Engineer: The nanobody covers a surface made mostly of loops, rich in prolines and acidic residues, on adenine DNA glycosylase from Rhodobacterales.

The target sequence, possibly one domain of the protein, is: MPKRSAKKPKPTRHGFVYLARDSSGAWLLQRRPDKGLLGGMLGWPTGDWGQTPPVECPPFDAEWATLPGEVRHTFTHFHLILRIMTATCPDGFVPQAGFLVAKRDFRPSDLPTVMRKAYDLARG

The starting nanobody is: QVQLVESGGGLVQAGGSLRLSCAASGITLSLYSMGWYRQAPGKERELVAGITRGDRRIYYADSVKGRFTISRDNAKNTVYLQMNSLKPEDTAVYYCAAADYLRQPQTYWGQGTQVTVSS

Structure prediction before any mutation:
């Protein structure tokens, strides 16, 4: 037996991802902070991602629904499991953070893989 | 400066009840999603109850569902955790948390209050 301790499995982090669109089909997106995981990349609003599931913190008050299924993604240092929440933006919605991307301008290929997986589950 | 101060912990017999309070200053609690977490010695911290801003959604961990109730009183800027039918397994430090991920990916935490349930 080597004198080193056994390798530990990667920890698993949990969180939410919030997919909302308005009546015209525009999606609510944001740029992630420059520091941190996926820094500066385009993505869905999220909460904190941690070993314990975070409290739900949707980007606006609405009738949010939980989609069946999960996003599963492995980063260098942890596995991530995300629950997907969906809602419709209210009429006249002006986001306090992030921006609306019109349906014609939205390109799923602009998303990092973890965010693309959430979109794929939500569309279908 | 944001402060969350938990109170109401203590020693209680199995089957008993406690009510935890989390008083906030420096923020308006109604604008935040709030959670109660607990951490027992040697275990990972877990979310036991949560309430979203607007009170539209409430979460309970399976281990406490039906026994614990989260609520808030906006006039007192305070969130509560009513804990009934307590079990020795509920023994932990309980932490209050406030989240507003729209502006910053930051959670505010209290210092914790000890709950000890004897058999």

Analyst: Every structure and binding effect we discuss is computed, not measured. Numbering runs sequentially along each chain, without an antibody scheme.

Engineer: What happens with the binder substitutions Arg53 to Lys in CDR2 and Arg103 to Asn in CDR3?

Analyst: The predicted effect is strongly negative, and the mutant has no reliable placement on the target. Arg53 hydrogen-bonds to the backbone of target Pro58, whereas Arg103 has no stable partner. The shorter lysine may miss that bond, but the two changes cannot be separated here.

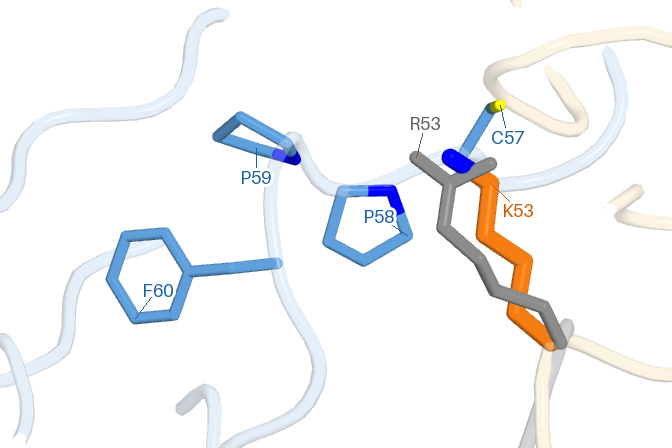
Arg53 to Lys, overlaid on the earlier pose, with the old side chain gray, the new one orange and target Cys57 through Phe60 blue. The close-ups each come from a single predicted structure, whose polar contacts are dashed; the text follows the consensus of the predictions, so the two can differ.

Engineer: And Ser33 to Leu, in CDR1?

Analyst: It is predicted to bind far worse than the incumbent, our best design so far. Ser33 lies against target Val55 and Cys57 and hydrogen-bonds to the Glu56 backbone. Leucine adds bulk and removes the hydroxyl, which may explain why no convincing complex emerges.

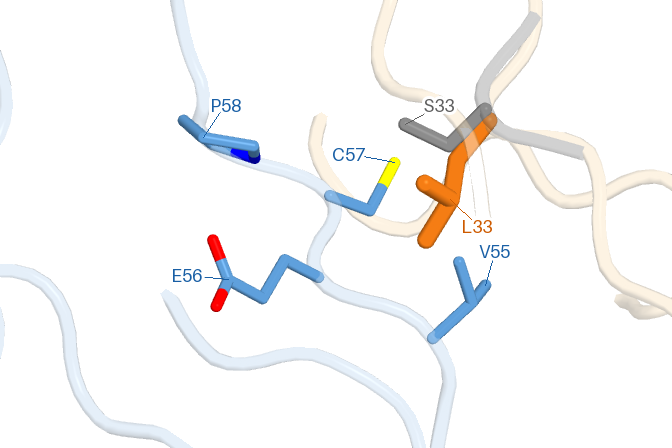
Ser33 to Leu, overlaid on the earlier pose beside target Val55 through Pro58.

Engineer: How about Gly50 to Pro in CDR2 with Leu102 to Phe in CDR3?

Analyst: Predicted binding is sharply reduced, leaving the docking uncertain. In the incumbent, Gly50 grazes target Val55 and Leu102 rests on target Pro59. Proline could distort the binder's backbone, or the ring could fit poorly; this pair cannot distinguish those explanations.

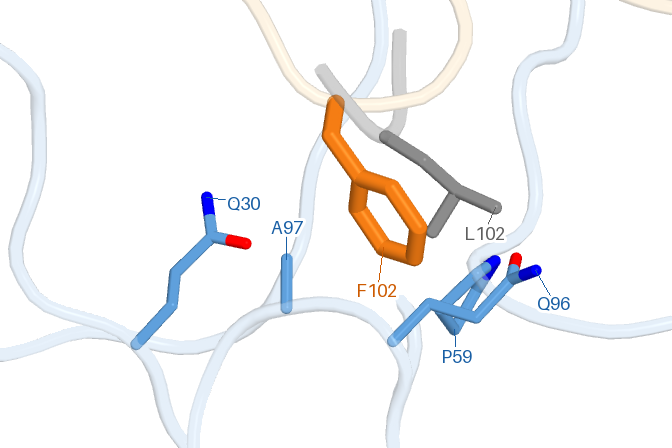
Leu102 to Phe, with target Gln30, Pro59, Gln96 and Ala97.

Engineer: What does Arg57 to Trp do in CDR2?

Analyst: It is computed to be highly unfavorable. Arg57 forms a salt bridge with target Glu56, lies against Met85 and hydrogen-bonds to the Trp64 backbone. A rigid, neutral indole cannot supply that charge pairing, and the mutant has no dependable binding geometry.

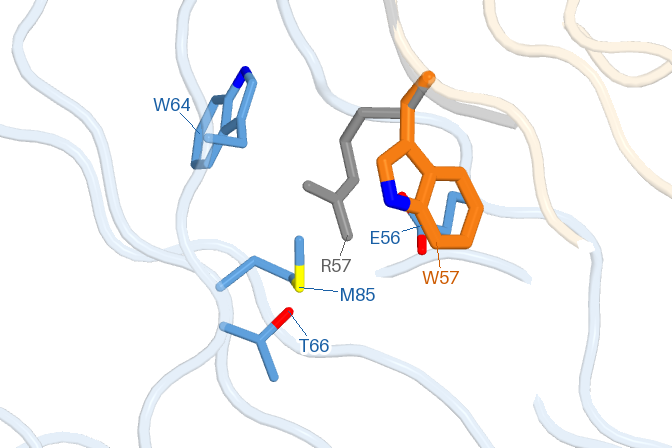
Arg57 to Trp, overlaid on the earlier pose near target Glu56, Trp64, Thr66 and Met85.

Engineer: And Gly54 to Glu, in the same loop?

Analyst: The predicted effect is strongly negative, with no trustworthy complex. Gly54 brushes target Asp61, so glutamate plausibly brings like charges together. The loop may also need glycine's flexibility.

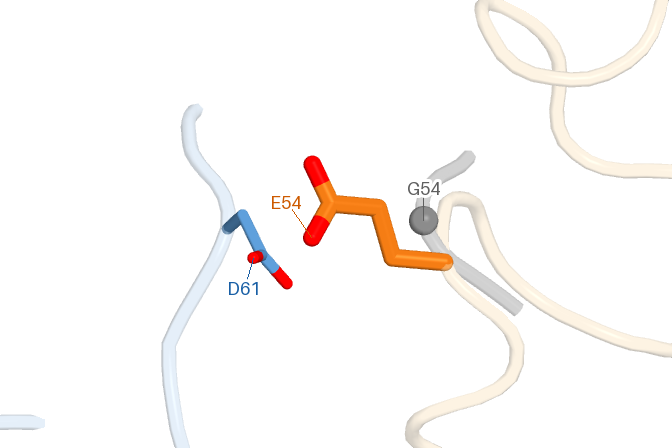
Gly54 to Glu beside target Asp61.

Engineer: What about Arg57 to Ser?

Analyst: This mutant is predicted to bind worse. Serine still hydrogen-bonds to target Glu56, but gives up the salt bridge and the contacts with target Trp64 and Met85. A short polar group seems to do only part of arginine's job.

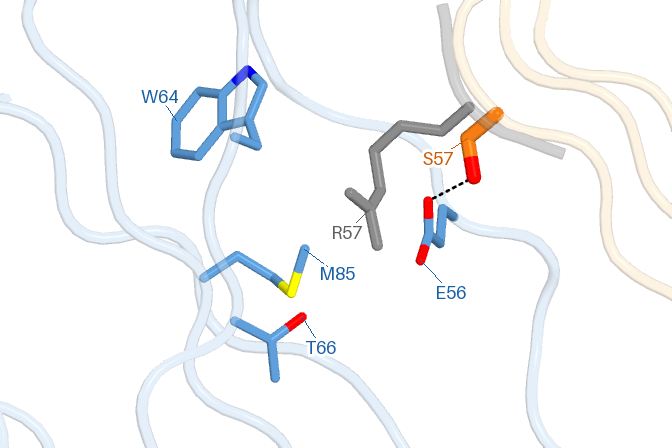
Arg57 to Ser, with target Glu56, Trp64, Thr66 and Met85.

Engineer: And Arg57 to Ala?

Analyst: Predicted binding is greatly reduced, and no clear placement remains. Alanine offers target Glu56 neither a charge nor a side-chain hydrogen bond, which may be why it costs more than serine.

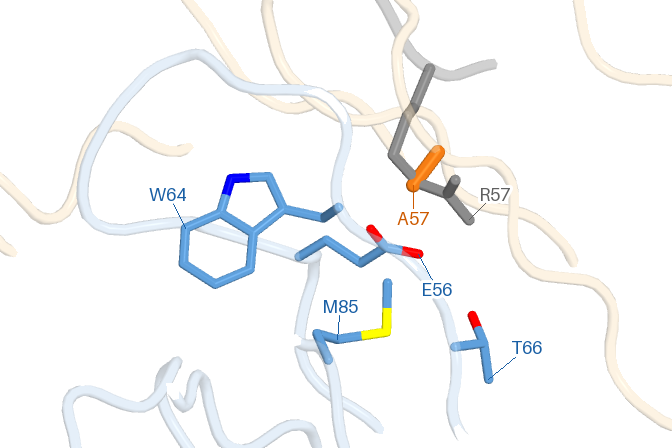
Arg57 to Ala, with target Glu56, Trp64, Thr66 and Met85.

Engineer: How does Ala99 to Leu fare in CDR3?

Analyst: It is computed to be unfavorable. Both side chains sit against target Cys57, but the binder's framework Tyr37 loses its hydrogen bond to the backbone of target Val55. The extra bulk may nudge the surfaces out of alignment.

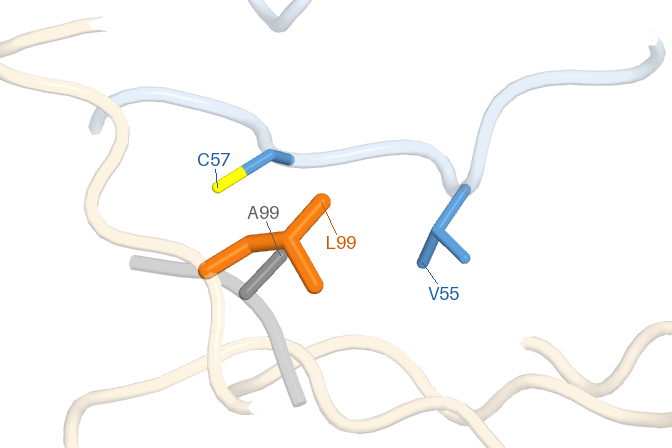
Ala99 to Leu near target Val55 and Cys57.

Engineer: Suppose Thr52 to Tyr in CDR2 accompanies Leu102 to Arg?

Analyst: That mutant is predicted to bind much worse, without a credible docked arrangement. Binder Thr52 nestles against target Glu56 and Pro58, and Leu102 against target Pro59. Tyrosine may crowd the first site, or arginine may suit the nonpolar second site poorly.

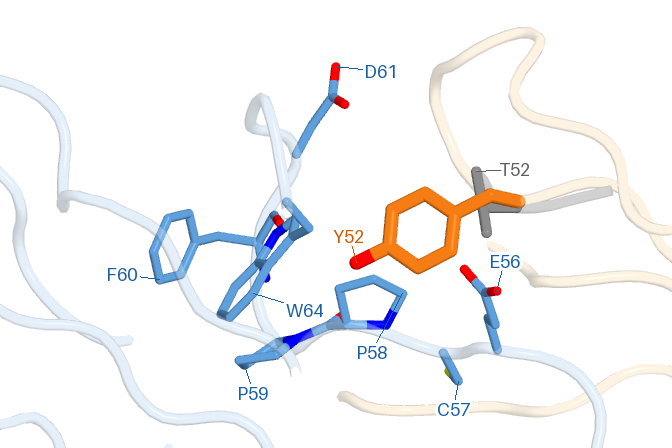
Thr52 to Tyr, overlaid on the earlier pose beside target Glu56 through Asp61 and Trp64.

Engineer: What about Arg53 to Leu alone?

Analyst: The predicted effect is again strongly negative, so the starting design remains the incumbent. No reliable complex is available to inspect, but leucine's side chain cannot hydrogen-bond to the backbone of target Pro58, suggesting that arginine's polar tip matters.

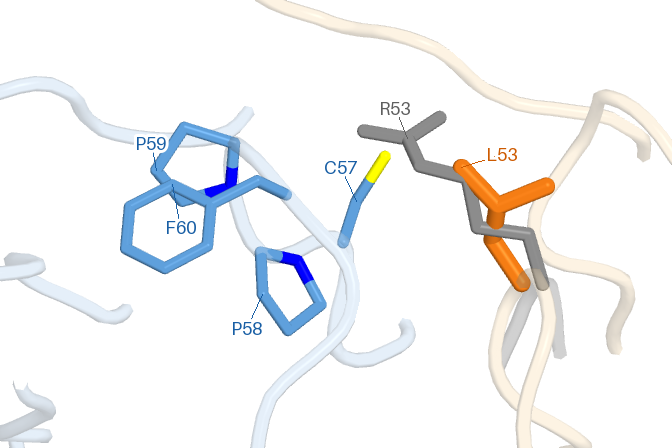
Arg53 to Leu, overlaid on the earlier pose beside target Cys57 through Phe60.

Engineer: And Asp100 to Ser with Arg103 to Ser, both in CDR3?

Analyst: Predicted binding is improved, and both substitutions carry forward. Their own contacts do not explain it: position 100 still skims target Cys57, and 103 still lacks a stable partner. Elsewhere, binder Tyr101 gains contact with target Pro45 and a hydrogen bond to the Ala97 backbone, while binder Arg57 loses its bond to target Trp64. CDR3 may settle better, though neither substitution earns individual credit.

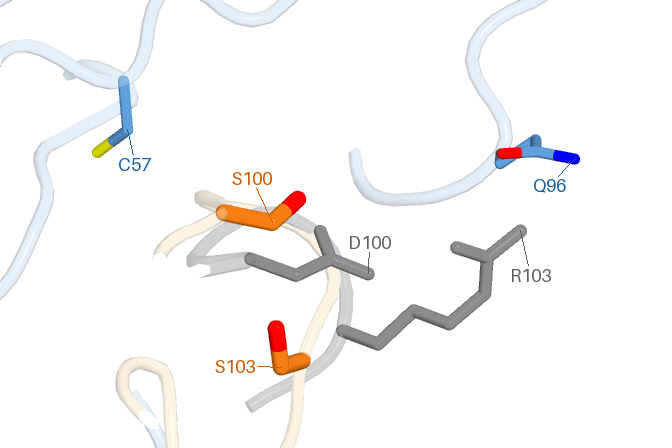
Asp100 to Ser and Arg103 to Ser, with target Cys57 and Gln96.

Engineer: What follows from Arg56 to Lys plus Arg57 to Val in CDR2?

Analyst: The pair is computed to be unfavorable against the new incumbent. Lysine keeps the salt bridge to target Glu63 and the bond to the Ala62 backbone, but drops the bridge to Asp61. Valine makes no lasting contact, abandoning target Glu56, as does binder Thr52. New contacts from binder Gly54 to target Asp61 and binder Ile58 to target Glu56 apparently fail to compensate.

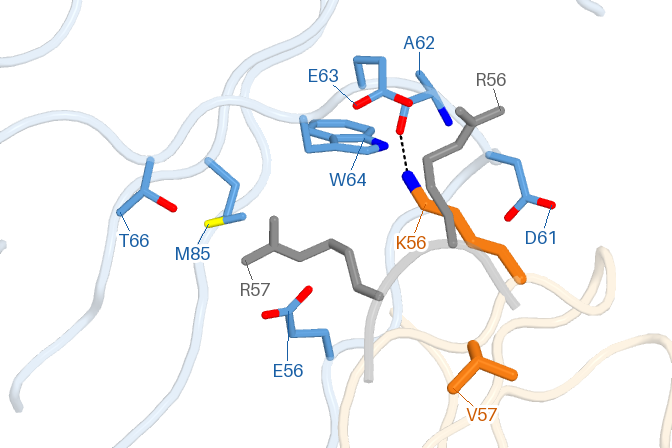
Arg56 to Lys and Arg57 to Val, with target Glu56, Asp61 through Trp64, and Met85.

Engineer: How about Ser33 to Asn?

Analyst: It is predicted to bind far worse, and its position on the target is unresolved. Serine bonds to the backbone of target Glu56 and touches Cys57. Since polar asparagine and nonpolar leucine both fare badly, limited space is the likely explanation.

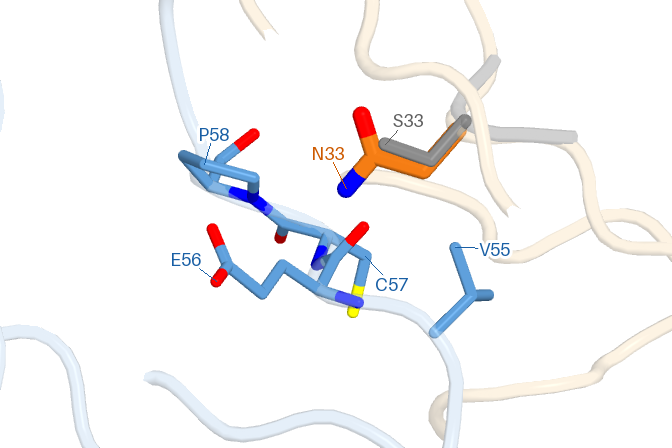
Ser33 to Asn, overlaid on the earlier pose beside target Val55 through Pro58.

Engineer: And Gln106 to Ser, in CDR3?

Analyst: The predicted effect is positive, making this the incumbent. Contact with target Gly47 persists, while glutamine's bond to the target Thr46 backbone gives way to hydrogen bonds with the backbone and side chain of Asp48. Binder Tyr37 also meets target Pro54. The shorter residue may allow a closer approach.

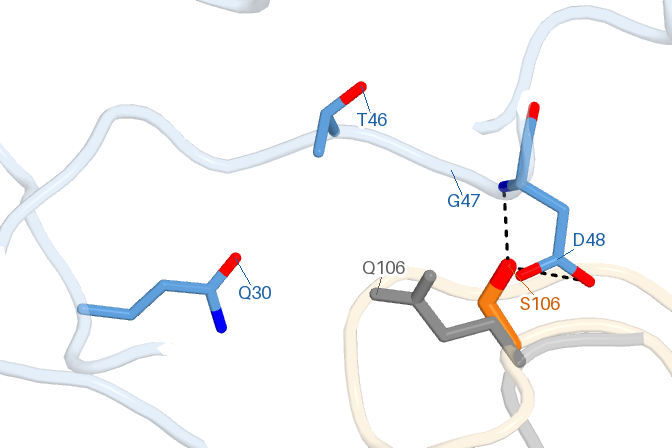
Gln106 to Ser, with target Gln30, Thr46, Gly47 and Asp48.

Engineer: What does Leu102 to Phe do by itself?

Analyst: It is computed to be favorable and is kept. Leucine by now lies against target Gln96 and Ala97; phenylalanine rests on Gln96, which also gains a hydrogen bond from binder Arg53. That apparently outweighs losing Ser106's bonds to the target Asp48 backbone and Tyr37's contact with target Pro54. The result points to Gly50 to Pro as the problem in the earlier pair, although CDR3 has changed since.

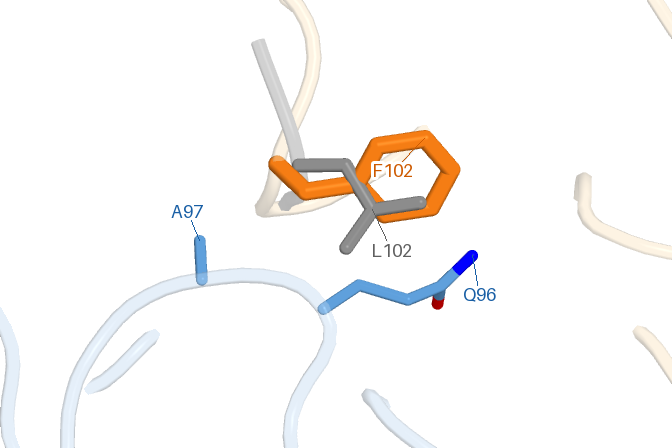
Leu102 to Phe beside target Gln96 and Ala97.

Engineer: And Ser100 to Gly?

Analyst: Predicted binding is reduced, so serine stays. Either residue only brushes the target around Gly47 and Cys57. CDR3 gains contacts with target Gln30, Gly47 and Ala97, but binder Ala99 leaves target Cys57, and binder Arg57 loses the contacts with target Trp64 and Met85 that it has in the incumbent. Glycine's flexibility may let the interface shift.

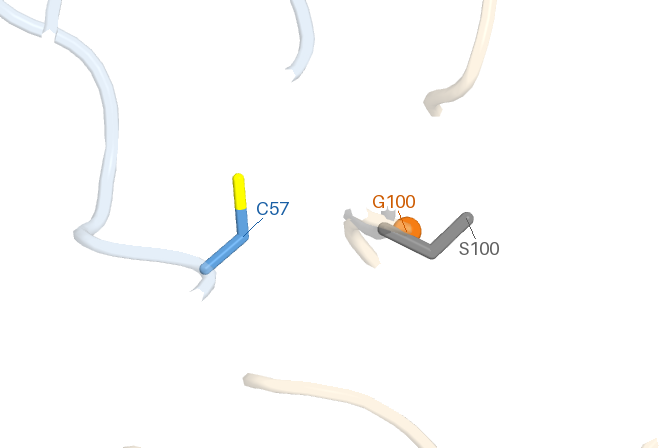
Ser100 to Gly near target Cys57.

Engineer: Which design comes out best overall?

Analyst: The one combining Asp100 to Ser, Leu102 to Phe, Arg103 to Ser and Gln106 to Ser. It is predicted to bind far better than the start, with a confidently modelled interface.

Its sequence is: QVQLVESGGGLVQAGGSLRLSCAASGITLSLYSMGWYRQAPGKERELVAGITRGDRRIYYADSVKGRFTISRDNAKNTVYLQMNSLKPEDTAVYYCAAASYFSQPSTYWGQGTQVTVSS

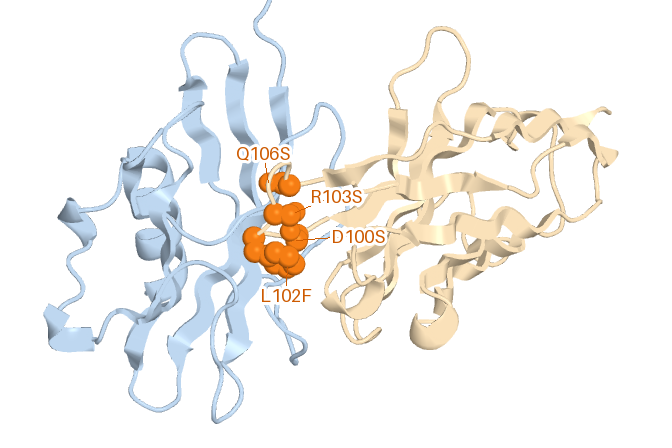
The whole final complex, with the target pale blue, the binder pale orange and side chains that differ from the start as orange spheres.

Engineer: So what does this target want from a binder?

Analyst: The predictions favor long, positive hydrogen-bond donors in CDR2: Arg56 for target Asp61 and Glu63, Arg57 for target Glu56, and Arg53 for the target's Pro59 backbone and Gln96. They favor small residues, Ser33 and Ala99, against target Cys57, while framework Tyr37 and Arg45 hydrogen-bond to target Val55 and Thr52.

In CDR3, they favor aromatic Tyr101 against target Pro45, Pro59 and Ala97, Phe102 against target Gln96, and compact Ser106 beside target Gly47, with serines at 100 and 103 supported only as a pair. They argue against replacing the CDR2 arginines, enlarging binder positions 33 or 99, putting an acid at 54 or glycine at 100 and, less certainly, introducing proline at 50 or a bulky ring at 52.